Interviewer: The target is a DUF4304 domain-containing protein from Streptomyces: MIPQSAWRRRYVVPIAKEAGLVPEGSVFRMLGERGDCAVLELQAHPMDPKLQSFFVRVSVVPLTERAWTQRQHWEEAKDHLPGSGSGMLRWEVAPPAAVAFDSLGDSSLSGLWTYGAGVEPDECAAQLVDVLREHTFPAMRRFLDRDALAAEMRQRSGHLRHHRPAGWAATLLNVDRLSPVALEPLLQTVESDYPLADEFVAWAREYAARHNPAG

The starting design is a 67-residue minibinder: MLEKIIKLLEILKEEMGLSDEAIEDLLEEYLKVEGKSKEEIKEGLFEVAAKYTKQPEVFEMISKVVQ

A model of the two together, with the target as the first chain:
Amino acid sequence: MIPQSAWRRRYVVPIAKEAGLVPEGSVFRMLGERGDCAVLELQAHPMDPKLQSFFVRVSVVPLTERAWTQRQHWEEAKDHLPGSGSGMLRWEVAPPAAVAFDSLGDSSLSGLWTYGAGVEPDECAAQLVDVLREHTFPAMRRFLDRDALAAEMRQRSGHLRHHRPAGWAATLLNVDRLSPVALEPLLQTVESDYPLADEFVAWAREYAARHNPAG
Amino acid sequence: MLEKIIKLLEILKEEMGLSDEAIEDLLEEYLKVEGKSKEEIKEGLFEVAAKYTKQPEVFEMISKVVQ
């Protein structure tokens, strides 16, 4: 049975590179114009030694979101690329039944892709490559457009996970491209009783002033 | 403080991605330490949160709510 590192290199790396992603082990990154990043990870989940099983997880991480969360150490942090466990928008890519691990009702194992023990490695790869090309890479590319991402953070589609309130997301997605004056209507949508609201508003005003003074 | 903790836990679940297990453990820890000093409450919540996340913003939120 082919190990996941070799399987990934053989079947996934070529199509990811063709789509413009930069591979680093099991992590594949699509970079946006403003330093934003969409991250795809084939996250290994050791189960049975006779099987290879993994989650397919995606996150979208704007540069300004990283700048906020890492603000106390930003000079060091700005030179690192994000992993899949961060970002305001996240989702999992579900396997079709033919290559899905049978979770037997255990929801923690829902969403596992598998090969080995009756599932051919190239069959698993063909199913994954199809989903990545048809749906996942286009979605990653779409959400690197900040206007599309802001709209999704407002719409909150049921199959995606939203890890920021819409007002915070709208602020983060515009804080490097609006003056402080133009930013104020967005800041009014940040709830005052949210634990870090005052810190966030102050940070956002200062950030906007540095990047877009008076216009 | 309890009302602020409940609101914090809702945020941690819905927006920071913490599991129901993590939220239950955090609430249980708060109820255990709520009569202690603010520093002791913060330390207790940090210890539990560290089992479930490395996100620095989570610990900042805890510190803000407890101060």

How does it sit?

Designer: It binds through helices 1 and 4 in the model. Binder I11 and M61 rest against the target's Y194 and P195, while E15 reaches H163. On helix 4, E57, E60 and K64 form salt bridges with target R164, R71 and E199, respectively. Residues numbered 68 or higher are always the target's. These structures and all the outcomes are model predictions, so experiments might show something different.

Interviewer: What does L8H do in helix 1?

Designer: It scores below the starting design. L8 has no steady target contact, yet with histidine the binder cannot be placed reliably. The contacts don't explain why.

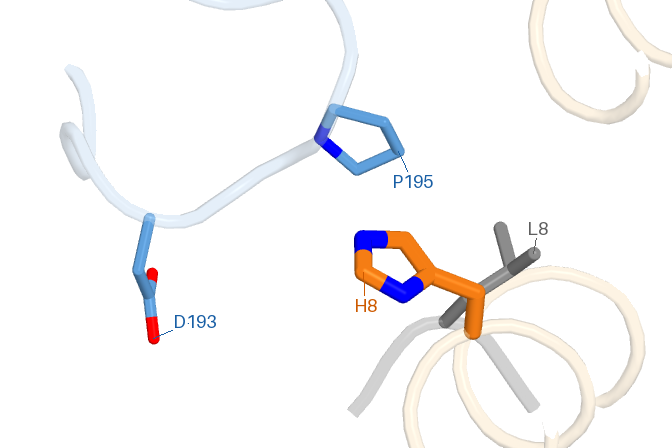
L8H near target D193 and P195, with the old side chain gray, the new one orange and target residues blue. Each close-up shows one of several predicted models, with close polar atoms joined by dashes; the text goes by what most predictions agree on, which may be fewer bonds.

Interviewer: And E15F, further along that helix?

Designer: Predicted affinity rises sharply, making this the current lead. Glutamate hydrogen-bonds to H163 through a backbone contact and leans on Y194. Phenylalanine keeps both and adds packing against H163, R164 and P165. That patch probably suits a broad, nonpolar ring better than a carboxylate.

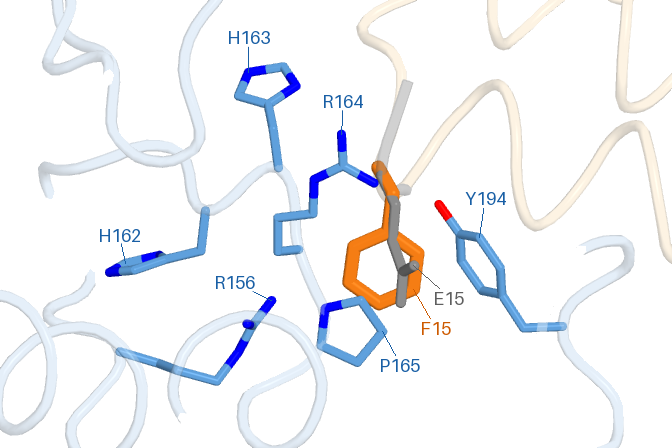
E15F with target H163, R164, P165 and Y194.

Interviewer: How about M16F+E60D, in a loop and helix 4?

Designer: The pair is disfavored by the calculation. Either residue at 16 only grazes H163 and Y194. The shorter D60 keeps the R71 salt bridge but loses L196, which binder K64 now touches. Lost reach may matter, though either change could be responsible.

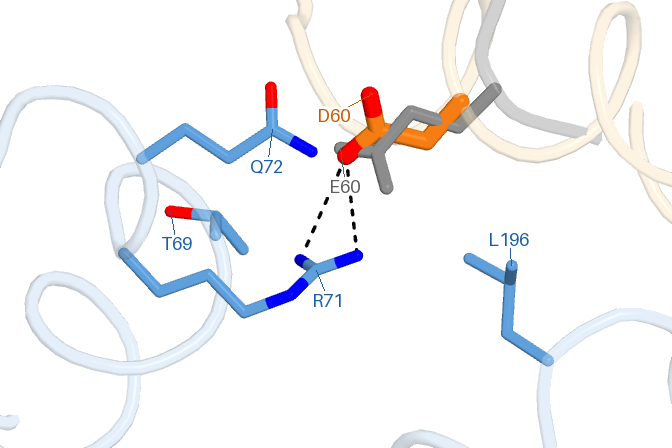
E60D with target R71, Q72 and L196.

Interviewer: What happens with E57F, on helix 4?

Designer: It is predicted to bind far worse. E57 hydrogen-bonds to W68, pairs with R164, and lies against W68 and L196. Phenylalanine can supply neither polar interaction, which may be why no dependable binding arrangement emerges.

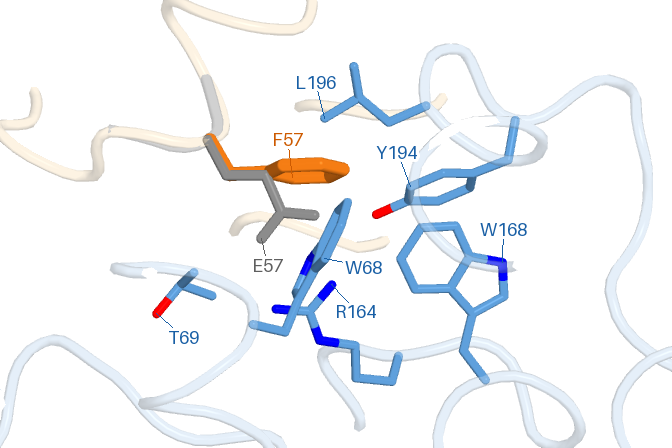
E57F laid onto the earlier design's pose, with target W68, R164 and L196.

Interviewer: And F15S?

Designer: Predicted affinity falls. Serine makes a hydrogen bond to Y194 but gives up the H163 bond and the ring's packing against H163, R164, P165 and Y194. One small polar group apparently cannot replace that coverage.

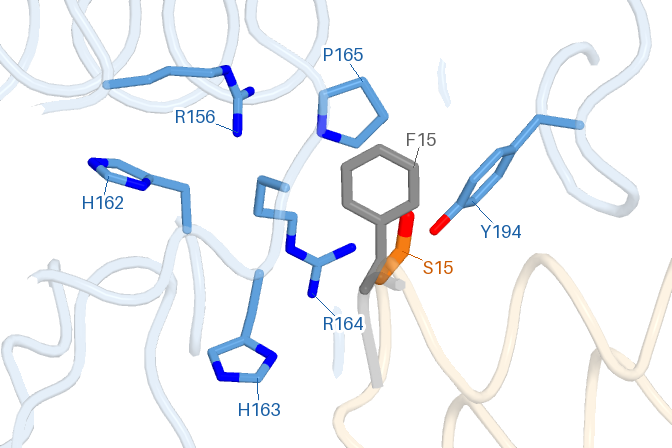
F15S with target H163, R164, P165 and Y194.

Interviewer: What about F15Q+E60Y?

Designer: That scores far below the current lead, and the binder's placement becomes uncertain. The step removes both the ring at 15 and the charge that pairs with R71, so their effects cannot be separated.

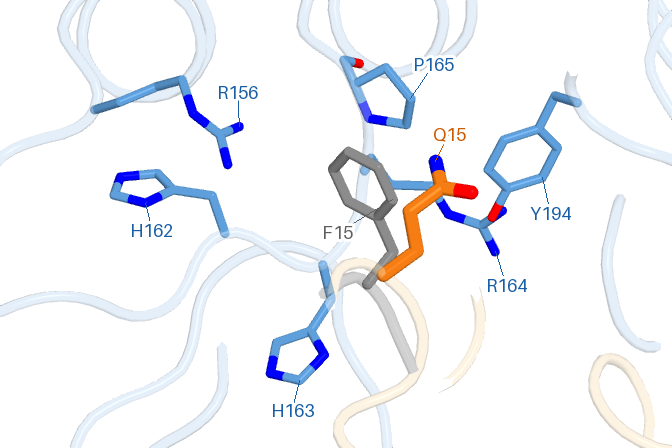
F15Q laid onto the earlier design's pose, with target H163, R164, P165 and Y194.

Interviewer: And E60G alone?

Designer: It is expected to reduce affinity greatly, and no trustworthy pose results. Glycine has no side chain to bridge to R71 or cover L196. Its flexibility may also loosen helix 4, so the cost need not come from the lost charge alone.

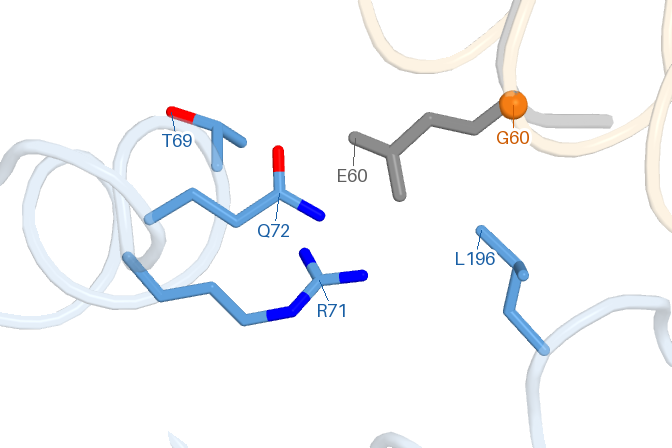
E60G with target R71, Q72 and L196.

Interviewer: What comes of I11Y+L18F, in helix 1 and the following loop?

Designer: The calculation favors it, and both changes carry forward. Position 11 keeps Y194 and trades P195 for P165, while neither residue at 18 steadily touches the target. Binder K7 gains packing on D193, L8 on P195, and K64 moves from P195 to L196. E57 slips off L196 and M61 off Y194. This step alone cannot say which change helps.

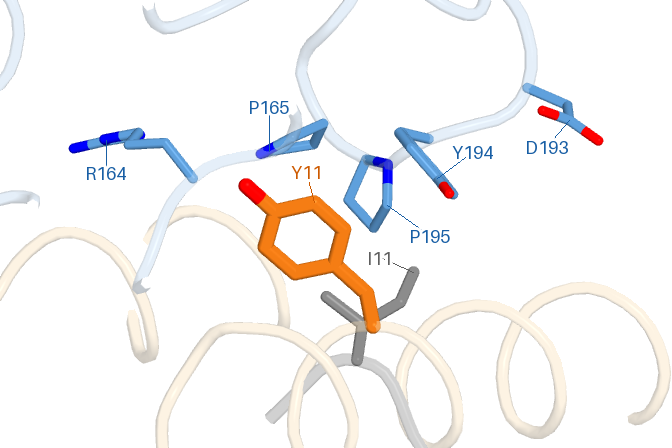
I11Y with target P165, D193, Y194 and P195.

Interviewer: What if Y11I then restores the isoleucine?

Designer: Predicted affinity is essentially unchanged, so the current lead keeps Y11. Isoleucine returns from P165 to P195, and the new K7 and L8 packing disappears. Since F18 remains, it probably accounts for the earlier gain, perhaps by shaping the binder's loop or core.

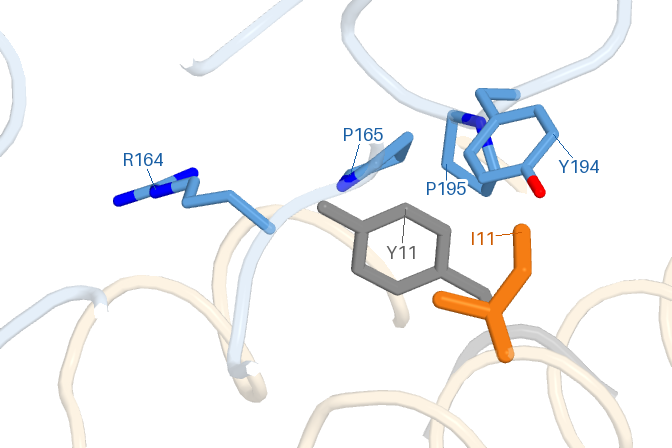
Y11I with target P165, Y194 and P195.

Interviewer: How does M61W fare on helix 4?

Designer: It is strongly disfavored by the calculation. Tryptophan sits on P195 and L196 just as methionine does, but helix 1's contacts shift. Y11 leaves P165 and hydrogen-bonds to D193, while K7 and L8 lose their packing. The large, rigid ring may crowd a space that flexible methionine fits.

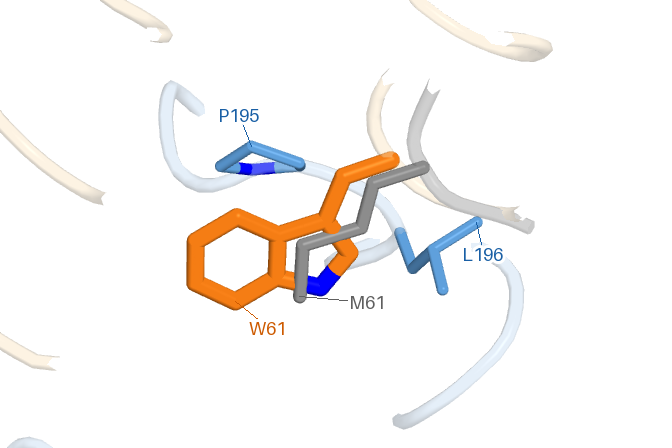
M61W with target P195 and L196.

Interviewer: And K7Y+E14N+E60Q?

Designer: Predicted affinity falls steeply. Y7 still lies against D193 but cannot keep lysine's salt bridge. Q60 loses the R71 bridge and merely brushes R71, Q72 and L196. Position 14 is marginal before and after. Losing two charge pairs is a plausible cause, though no single change is isolated.

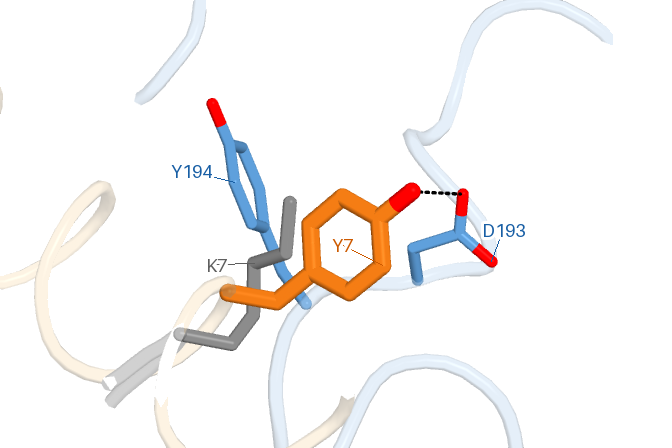
K7Y with target D193 and Y194.

Interviewer: What does M16H do in the loop?

Designer: It is predicted to bind better and becomes the current lead. Methionine only skims H163, whereas histidine hydrogen-bonds to Y194. Binder M61 regains Y194, and Y11 moves from P165 to bond with and rest on D193. That Y11 bond also appears with M61W, so histidine's polar ring seems the likelier source of the gain.

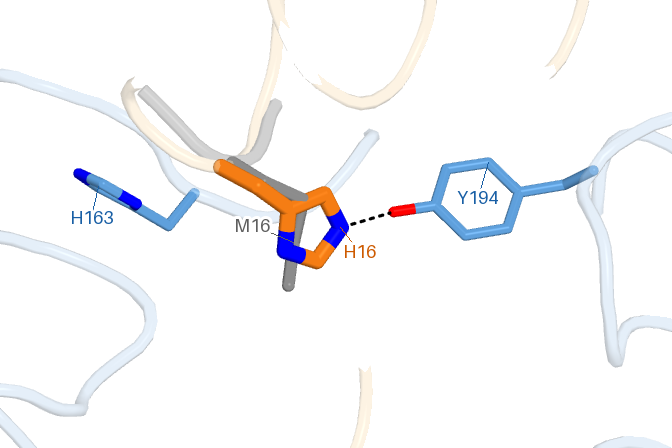
M16H with target H163 and Y194.

Interviewer: How about K7H+L8F+E57R?

Designer: The combination scores far below the current lead, with no reliable docked structure. It removes the lysine paired with D193, enlarges the residue against P195, and replaces the acid serving W68 and R164. Arginine would be expected to repel R164, but any of the three could contribute.

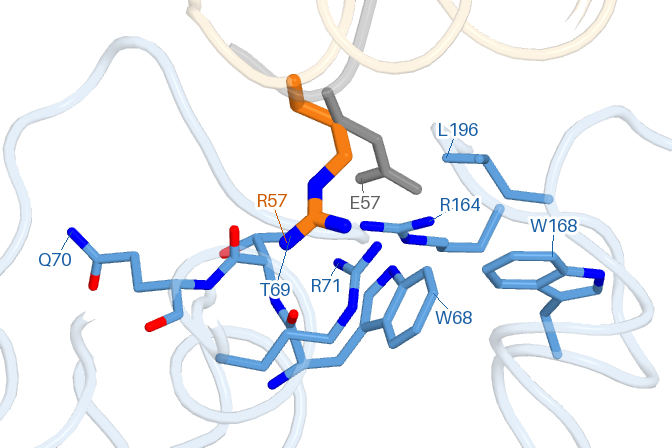
E57R laid onto the earlier design's pose, with target W68, R71 and R164.

Interviewer: And K64R, on helix 4?

Designer: The calculation disfavors it. Arginine keeps the E199 salt bridge and the L196 contact, but no longer packs against E199 as lysine does. Shape seems to matter here even when charge is preserved.

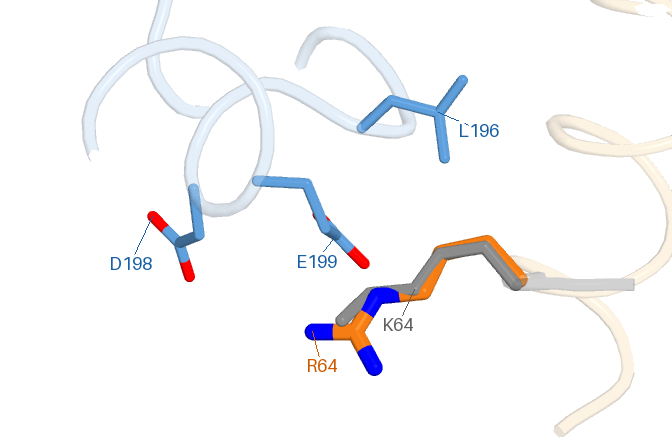
K64R with target L196 and E199.

Interviewer: What about Y11F+F15D+E43Q?

Designer: That is expected to reduce affinity substantially. F11 keeps Y194 and P195 but loses D193. D15 gains a salt bridge to R156 and still touches R164, P165 and Y194, but lets go of H163. Position 43, in helix 3, has no steady contact either way, and L8 and K64 lose their packing. Removing F15 is a reasonable suspect given F15S, though it isn't isolated here.

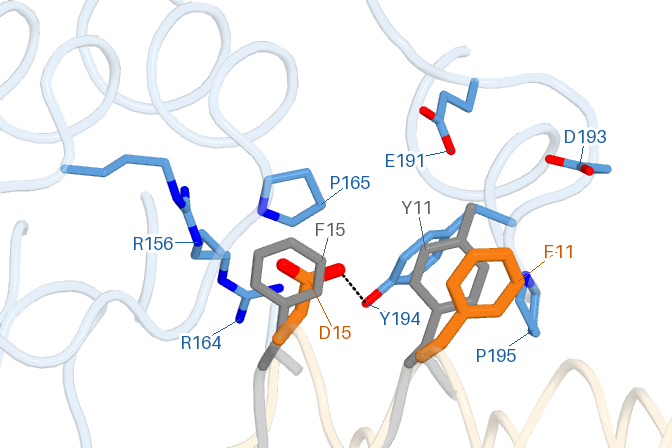
F15D and Y11F with target R156, R164, D193 and Y194.

Interviewer: And L8A+G17D+E24N?

Designer: This scores above the current lead, and all three changes are kept. Alanine retains only a slight touch of leucine's contact with P195. In the loop, D17 hydrogen-bonds to H163, which glycine scarcely reaches. Position 24, in helix 2, makes no lasting target contact in either form. The new bond may help, but the credit belongs to the set.

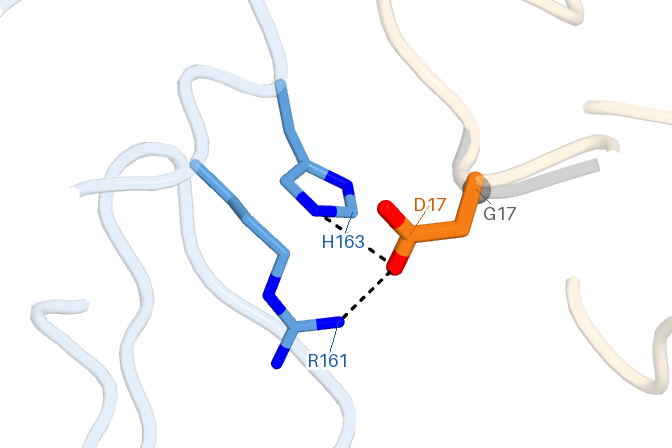
G17D with target R161 and H163.

Interviewer: Which design comes out best overall?

Designer: The one carrying L8A+I11Y+E15F+M16H+G17D+L18F+E24N, which has a confidently modelled interface and is predicted to bind far better than the start: MLEKIIKALEYLKEFHDFSDEAINDLLEEYLKVEGKSKEEIKEGLFEVAAKYTKQPEVFEMISKVVQ

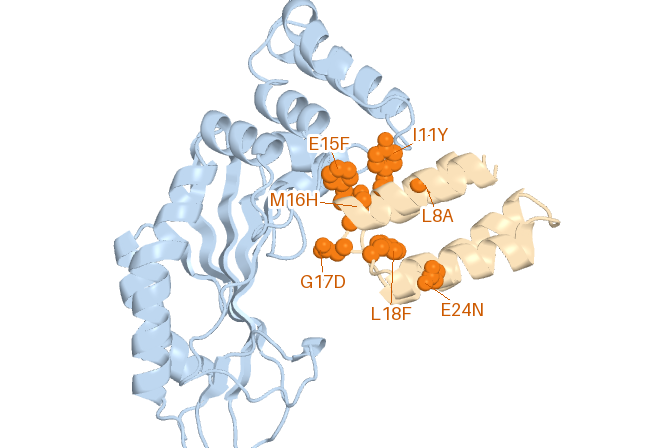
The final complex, with the target pale blue, the binder pale orange and side chains that differ from the start as orange spheres.

Interviewer: So what does this target want from a binder?

Designer: The predictions favor a nonpolar center bordered by matched polar groups. An aromatic ring at binder position 15 covers target H163, R164, P165 and Y194. M61 lies across Y194, P195 and L196, with V65 also on P195, and position 11 accepts tyrosine or isoleucine. In the loop, H16 bonds to Y194 and D17 to H163, while F18 appears to help indirectly.

Around that center, the calculations favor glutamate at 57 for W68 and R164, glutamate at 60 for R71, and lysine at 64 for E199. The final model also pairs binder K7 with D193 and E14 with R156, though neither is tested alone. They argue against small polar residues at 15, removing the acids at 57 or 60, histidine at 8, tryptophan at 61 and arginine at 64.